Client: The target is a bacterial BrnT family toxin: MRIRWHEPKRQQVLSQRQIDVAQLDELFELPYIEDQRNDDPEQYRVIGFAGGRLVSFIIEYREDQFGDFVWVVTAWHATLQEQRAYEREVY

The starting minibinder is: MSLEEFKRAVRELAEQIRRGEVLRSFSRGGFGMANFELRRLAERALASGVSIEEVMRAIDEARRRESDEYTRRMFQNFLARLIEKDRKARQ

Structure prediction before any mutation:
């Protein structure tokens, strides 16, 4: 799956939160949970492990002339509530 | 896209999900990529003159025949959202 992002945003999130949004592809290779956060634009939160930590990403599914890709909006370290949700669904 | 082509494409999507070719979360309601793929198919059918009622019926028929629990729940969730969107559009 192709993953894309806005590079200035990636650098901001990396600098402020020590999360590289490019690591989203690692999350998709492991157990993760997902819920829809917004209808317009259609946005989803995915919660799973990336870089050895539990991380929440906001993503969009998009299409271009080369097919489907995932657009990463932002990311943060999972909150306590998000960690509990992950443990409930995955374990 | 004709109605028969739409029905075939929906069946092919279900097979792709079973083969692990579509991202799949651990959440009961986390159908993000599968929803995106089905929406694209539905939009193409509608743009080609297939009625919304025909699209809904075709998805419901696929849901009733589907043995995989994740895929059945995805079809049911998509139908519910499509029905609600259609209802709002008529107001």
């Amino acid at each position: 799956m192709r993953i894309r992002w806005h590079e200035p945003k990636r650098q901001q999130v990396l600098s402020q939160r020590q999360i590289d949004v490019a690591q989203l592809d690692e999350l998709f290779e492991l157990p993760y949970i997902e819920d829809q956060r917004n209808d317009d634009p259609e946005q989803y939160r995915v919660i799973g492990f990336a870089g050895g930590r539990l991380v929440s990403f906001i993503i969009e599914y998009r299409e271009d002339q080369f097919g489907d890709f995932v657009w990463v909006v932002t990311a943060w370290h999972a909150t306590l509530q998000e960690q509990r949700a992950y443990e409930r669904e995955v374990y | 896209m004709s109605l028969e082509e739409f029905k075939r494409a929906v069946r092919e999507l279900a097979e792709q999900i079973r083969r692990g070719e579509v991202l799949r979360s651990f959440s009961r309601g986390g159908f993000g990529m599968a929803n995106f793929e089905l929406r694209r198919l539905a939009e193409r059918a509608l743009a080609s003159g297939v009625s919304i009622e025909e699209v809904m019926r075709a998805i419901d028929e696929a849901r009733r025949r589907e043995s995989d629990e994740y895929t059945r729940r995805m079809f049911q969730n998509f139908l519910a959202r499509l029905i609600e969107k259609d209802r709002k559009a008529r107001q």

Consultant: Every structure and outcome here is a computed prediction, with no experimental measurement behind it.

Client: If binder Phe26 changes to Val, does the binder become less sticky toward the target?

Consultant: No, it is predicted to become stickier, and Val26 is carried forward. This loop residue keeps its backbone hydrogen bond with target Tyr32 and its contact with Pro31, but rests against target Glu89 instead of Val90. Binder Ser25 also gains a backbone hydrogen bond to target Tyr32, so a compact side chain may help the loop settle.

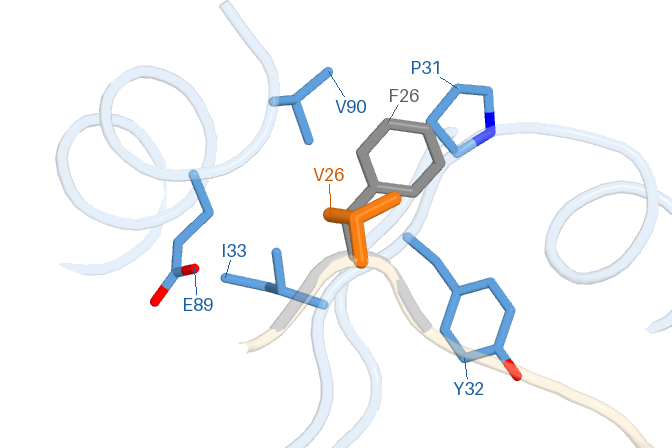
Phe26 to Val, with the old side chain gray, the new one orange, and target Pro31, Tyr32, Ile33, Glu89 and Val90 blue. These views use one predicted model apiece and draw its polar contacts as dashes; the text counts only contacts that most of the models share.

Client: For binding, is Ser27 to His with Met33 to Trp an upgrade or a downgrade?

Consultant: A large predicted downgrade from the best design so far. There, binder Ser27 touches target Ile33 and hydrogen-bonds to the Glu34 backbone, while Met33 in the binder's second helix lies against target Met1, Tyr61 and Asp68. The variant cannot be placed reliably on the target. Added bulk may be responsible, at either position or both.

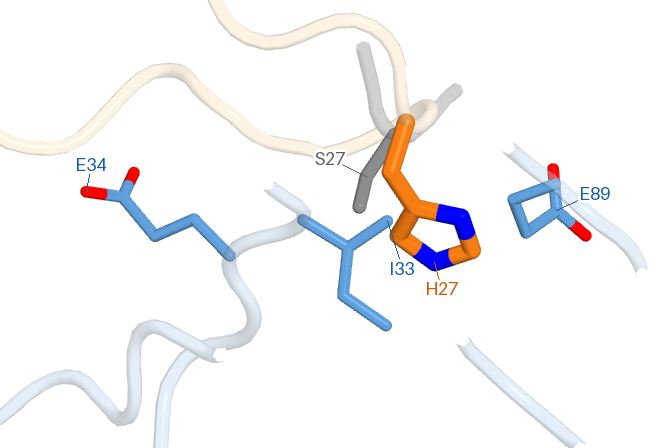
Ser27 to His, near target Ile33, Glu34 and Glu89.

Client: Is Leu23 to Ile worth pursuing for binding?

Consultant: No, it is predicted to bind worse. Either side chain in this loop position meets target Met1 and Phe28, and binder Phe36 even gains contact with target Glu63. The contacts don't explain the loss.

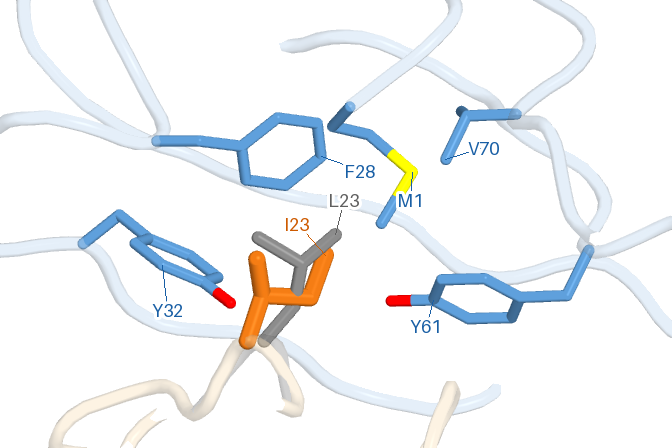
Leu23 to Ile, with target Met1, Phe28, Tyr32, Tyr61 and Val70.

Client: With Val26 to Tyr and Arg40 to Gln, does the binder become less sticky?

Consultant: Yes, less sticky in the prediction. Tyr26 keeps the backbone bond with target Tyr32 but shifts from target Glu89 to Val90, resembling the earlier Phe. In the binder's second helix, Arg40 forms salt bridges with target Glu63 and Asp68, whereas neutral Gln only hydrogen-bonds to Glu63. Losing that charge pairing probably hurts, though this trial cannot separate the changes.

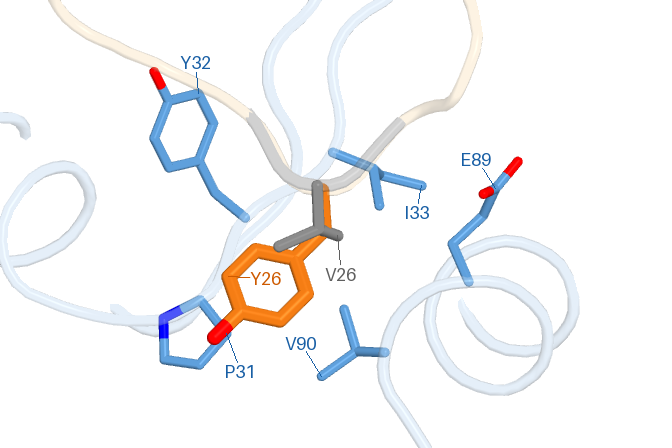
Val26 to Tyr, among target Pro31, Tyr32, Glu89 and Val90.

Client: Is Arg11 to Glu an upgrade or a downgrade?

Consultant: Neither; it is a predicted sideways move, so Arg11 stays. Neither residue at this position in the binder's first helix makes lasting contact with the target, which may be why reversing the charge matters so little.

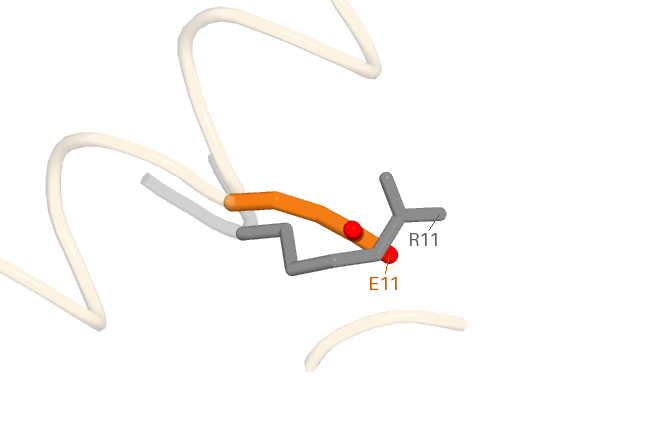
Arg11 to Glu, with no target residue close enough to draw.

Client: Is Gln16 to Arg with Glu37 to Ile worth pursuing?

Consultant: Yes, it is predicted to bind better, and both changes join Val26 in the best design so far. Binder Glu37, in the second helix, puts a negative charge near target Asp68. Ile removes that charge and just grazes Asp68. Arg16, in the binder's first helix, brushes it too, where Gln has no stable contact. Binder Ser25 and Phe36 also gain contact with target Glu34 and Glu63, respectively. A better charge match is plausible, but neither change can take the credit alone.

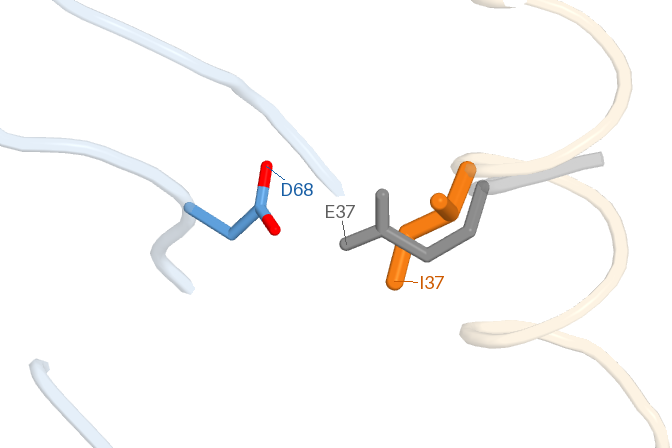
Glu37 to Ile, beside target Asp68.

Client: Does Arg24 to Tyr make the binder less sticky?

Consultant: Yes, it is predicted to be far less sticky. This loop position keeps its backbone hydrogen bond to target Tyr32, so the contacts offer no explanation. Arginine might supply longer-range attraction to the acidic target or support the loop's shape.

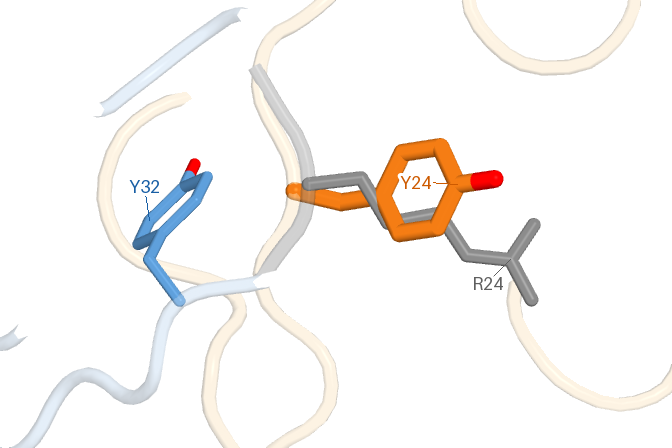
Arg24 to Tyr, beside target Tyr32.

Client: Would Arg81 to Asn be an upgrade or a downgrade?

Consultant: Neither; predicted binding is about the same, and Arg81 stays. From the binder's fourth helix it only skims target Gln36. Asn gives up that contact, which appears to contribute little.

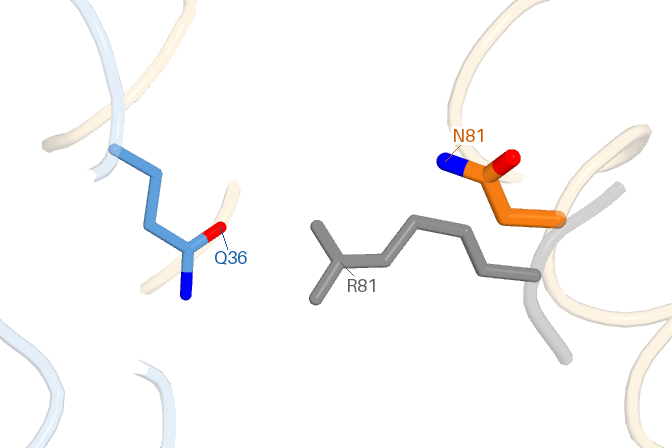
Arg81 to Asn, near target Gln36.

Client: Is Gly32 to His worth pursuing?

Consultant: Not for binding, which is essentially unchanged in the prediction, so Gly32 remains. In the binder's second helix, its backbone hydrogen-bonds to target Glu34. His instead lies against target Glu34, Tyr44 and Tyr61, and binder Ile37 settles onto target Asp68. However, binder Ser25 loses its backbone bond to target Tyr32 and its contact with Glu34. The gains and losses may cancel.

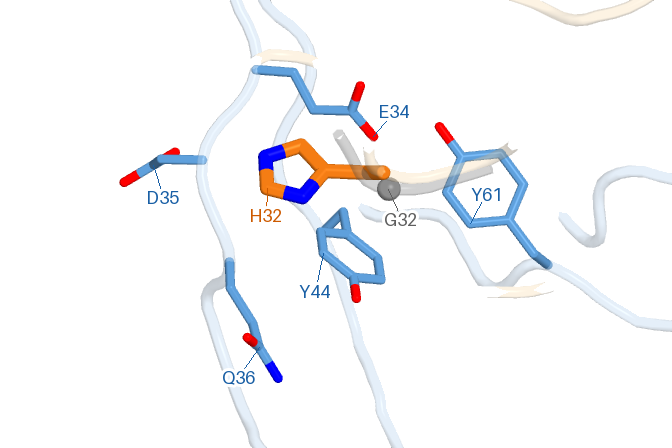
Gly32 to His, among target Glu34, Asp35, Gln36, Tyr44 and Tyr61.

Client: With Val26 to Met and Ser27 to Ile, is the binder less sticky?

Consultant: Yes, much less, as modelled. Met26 still touches target Pro31 but loses the Glu89 contact and the backbone bond with Tyr32. Ile27 trades serine's hydrogen bond to the target Glu34 backbone for contact with target Ile33, Glu89 and Val90. Binder Ser25 also comes away from target Ile33 and Glu34. Added hydrophobic contact seems a poor substitute for this loop's hydrogen bonds.

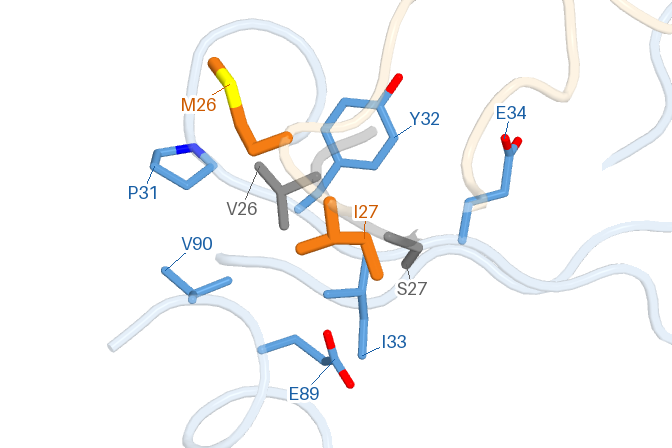
Val26 to Met and Ser27 to Ile, with target Pro31, Tyr32, Ile33, Glu34, Glu89 and Val90.

Client: Is Leu23 to Tyr with Ser25 to Met an upgrade or a downgrade?

Consultant: A steep downgrade in predicted binding. In the best design so far, Leu23 meets target Met1 and Phe28, and Ser25 nestles along target Tyr32, Ile33 and Glu34. The variant has no dependable bound arrangement. Either larger side chain could be crowding a closely fitted loop.

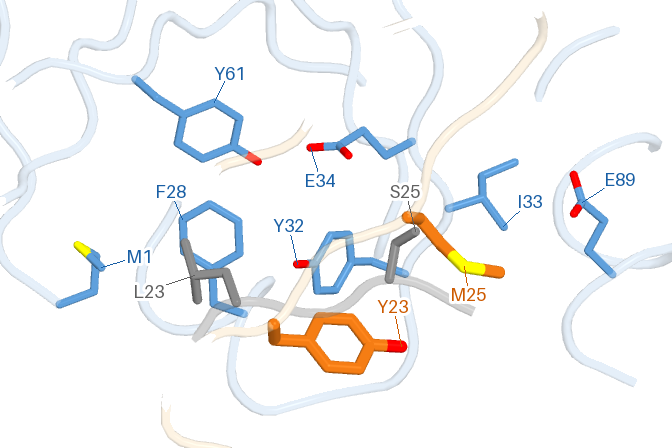
Leu23 to Tyr and Ser25 to Met, laid onto the earlier design's pose, with target Met1, Phe28, Tyr32, Ile33 and Glu34.

Client: Is Ser27 to Tyr worth pursuing?

Consultant: No, it is expected to bind worse. Tyr loses the hydrogen bond to the target Glu34 backbone and finds no lasting contact of its own. Elsewhere, binder Arg28 gains a salt bridge with target Glu89 and binder Val26 touches target Tyr32, while binder Ser25 and Phe36 lose target Glu34 and Glu63, respectively. Serine's small size and well-placed hydroxyl probably both matter.

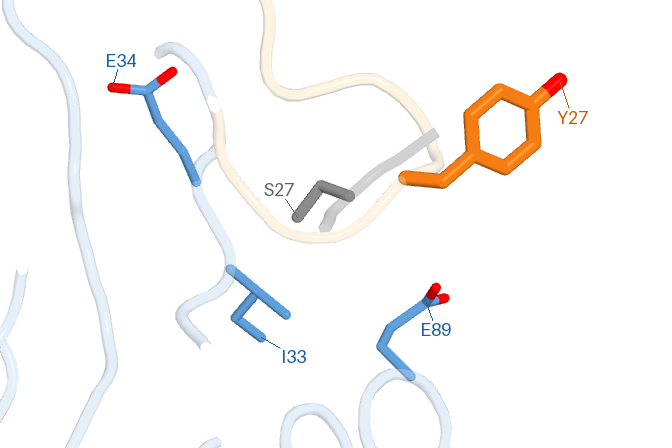
Ser27 to Tyr, near target Ile33, Glu34 and Glu89.

Client: Do Arg16 to Asp and Arg24 to Met together make the binder less sticky?

Consultant: Yes, the predicted drop is large. Asp16 lacks arginine's light contact with target Asp68, Met24 keeps the backbone bond to target Tyr32, and binder Phe36 leaves target Glu63. These modest differences hardly explain the drop. Each change removes a positive charge, which could weaken attraction to this acidic surface.

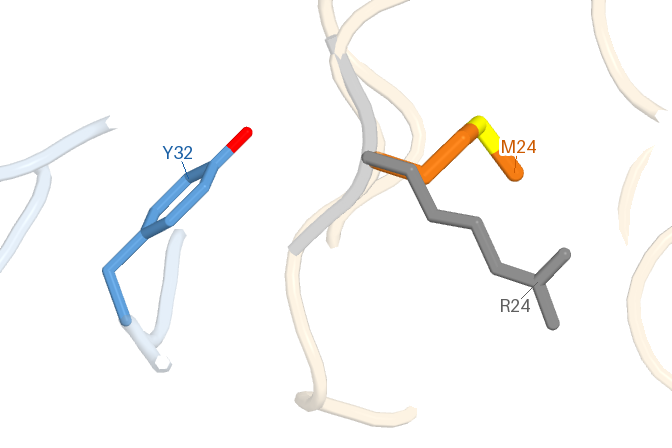
Arg24 to Met, beside target Tyr32.

Client: Is Leu23 to Glu with Arg81 to Val an upgrade or a downgrade?

Consultant: A predicted downgrade. Glu23 still touches target Met1 and Phe28, while Val81 loses the faint contact with target Gln36. Binder Met33 and Ile37 gain packing against target Phe69 and Asp68, respectively, and binder Ser25 loses target Glu34. Since Asn is tolerated at binder position 81, the likelier cost is placing a charge against hydrophobic side chains.

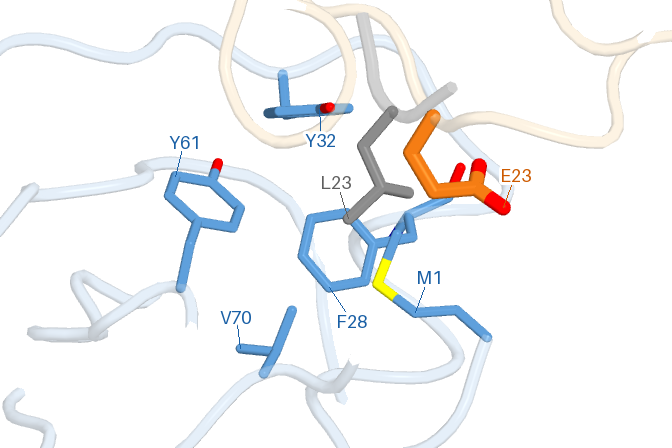
Leu23 to Glu, with target Met1, Phe28, Tyr32, Tyr61 and Val70.

Client: Is Arg24 to Phe worth pursuing?

Consultant: No, its computed binding is far worse. Its own backbone bond to target Tyr32 survives, but binder Ser25 loses its bond to that residue and its contact with target Glu34. Tyr, Met and Phe all lack arginine's charge, which suggests that the charge matters even without a salt bridge to the target.

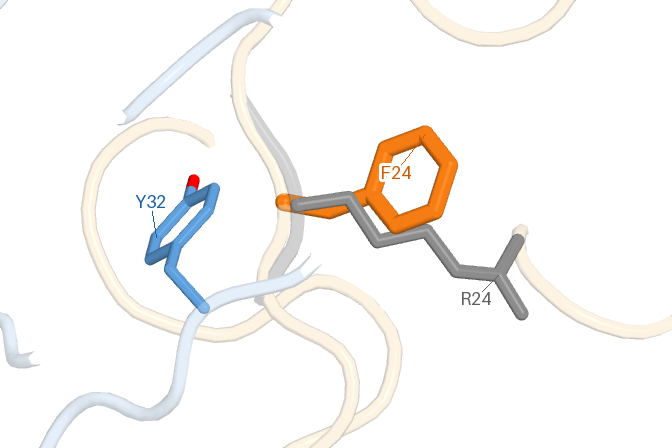
Arg24 to Phe, beside target Tyr32.

Client: With Phe36 to Leu, does the binder become less sticky?

Consultant: Yes, far less sticky in the prediction. From the binder's second helix, Phe36 lies across target Tyr61, Arg62 and Glu63. Leu reaches only Tyr61, and binder Ser25 loses contact with target Glu34. Leucine seems to give up packing while offering nothing to the polar groups nearby.

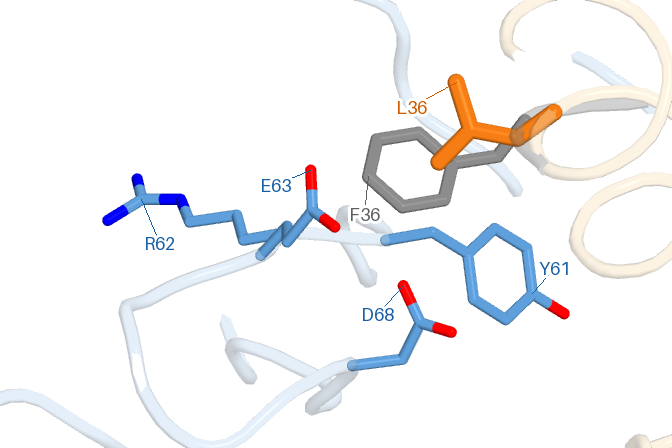
Phe36 to Leu, with target Tyr61, Arg62, Glu63 and Asp68.

Client: Is Phe36 to Ser an upgrade or a downgrade?

Consultant: A large predicted upgrade, and Ser36 is kept. It loses the ring's contacts with target Arg62 and Glu63 but still touches Tyr61, and it hydrogen-bonds to target Glu42 and the Tyr61 backbone. Binder Asn35 gains hydrogen bonds to target Glu42 and Tyr44, as does binder Ser27 to target Glu89. Binder Ser25 and Arg40 lose packing against target Glu34 and Glu63, respectively. Given the result with Leu, shrinking the side chain seems insufficient by itself: a small hydroxyl-bearing residue probably lets a polar network form.

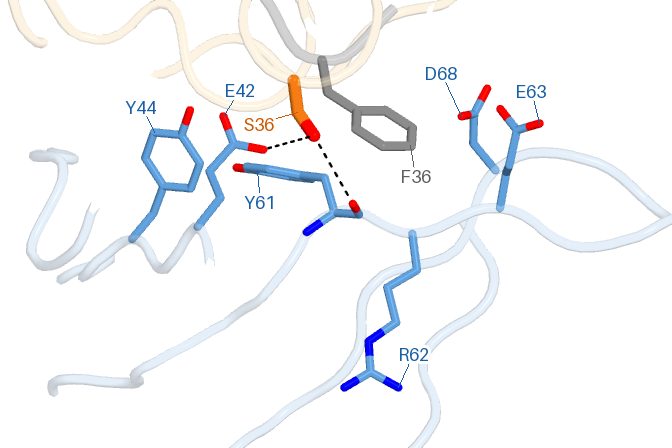
Phe36 to Ser, with target Glu42, Tyr44, Tyr61, Arg62, Glu63 and Asp68.

Client: Which design is best overall?

Consultant: The one combining Gln16 to Arg, Phe26 to Val, Phe36 to Ser and Glu37 to Ile, which is predicted to bind far better than the start. Its sequence is: MSLEEFKRAVRELAERIRRGEVLRSVSRGGFGMANSILRRLAERALASGVSIEEVMRAIDEARRRESDEYTRRMFQNFLARLIEKDRKARQ

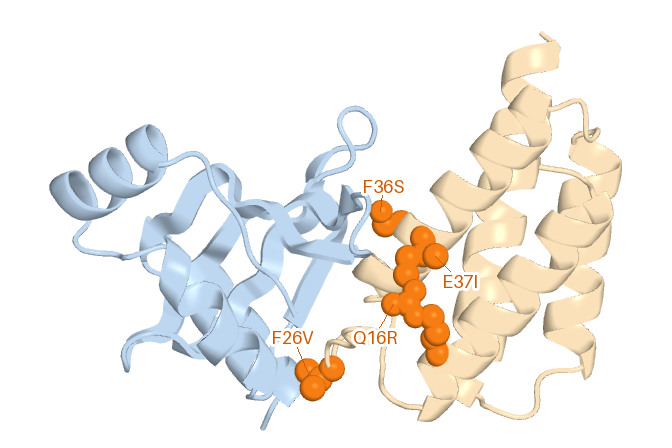
The final complex, with the target pale blue, the binder pale orange and side chains that differ from the start as orange spheres.

Client: What does this target want from a binder?

Consultant: The predictions favor a binder loop that hydrogen-bonds closely along target Tyr32 to Glu34. That means Leu at binder position 23 against target Met1 and Phe28, Arg at 24, compact Val at 26, and Ser at 27 and probably 25.

They also favor a second helix matched to the target's polar, acidic surface. Binder Met33 lies against target Met1 and Tyr61, while binder Asn35 and Ser36 supply hydrogen bonds around target Glu42. In the final model, binder Arg16, Arg39, Arg40, Arg44 and Lys85 form salt bridges across target Asp39, Glu42, Glu63 and Asp68, although none of those binder positions is changed alone. Binder positions 11, 32 and 81 tolerate the single changes tried.

The predictions argue against acidic residues near target Asp68, Ile or Glu at binder position 23, Leu at 36, replacing Arg24 with a hydrophobic residue, and bulk at 25 to 27 that sacrifices the loop's hydrogen bonds.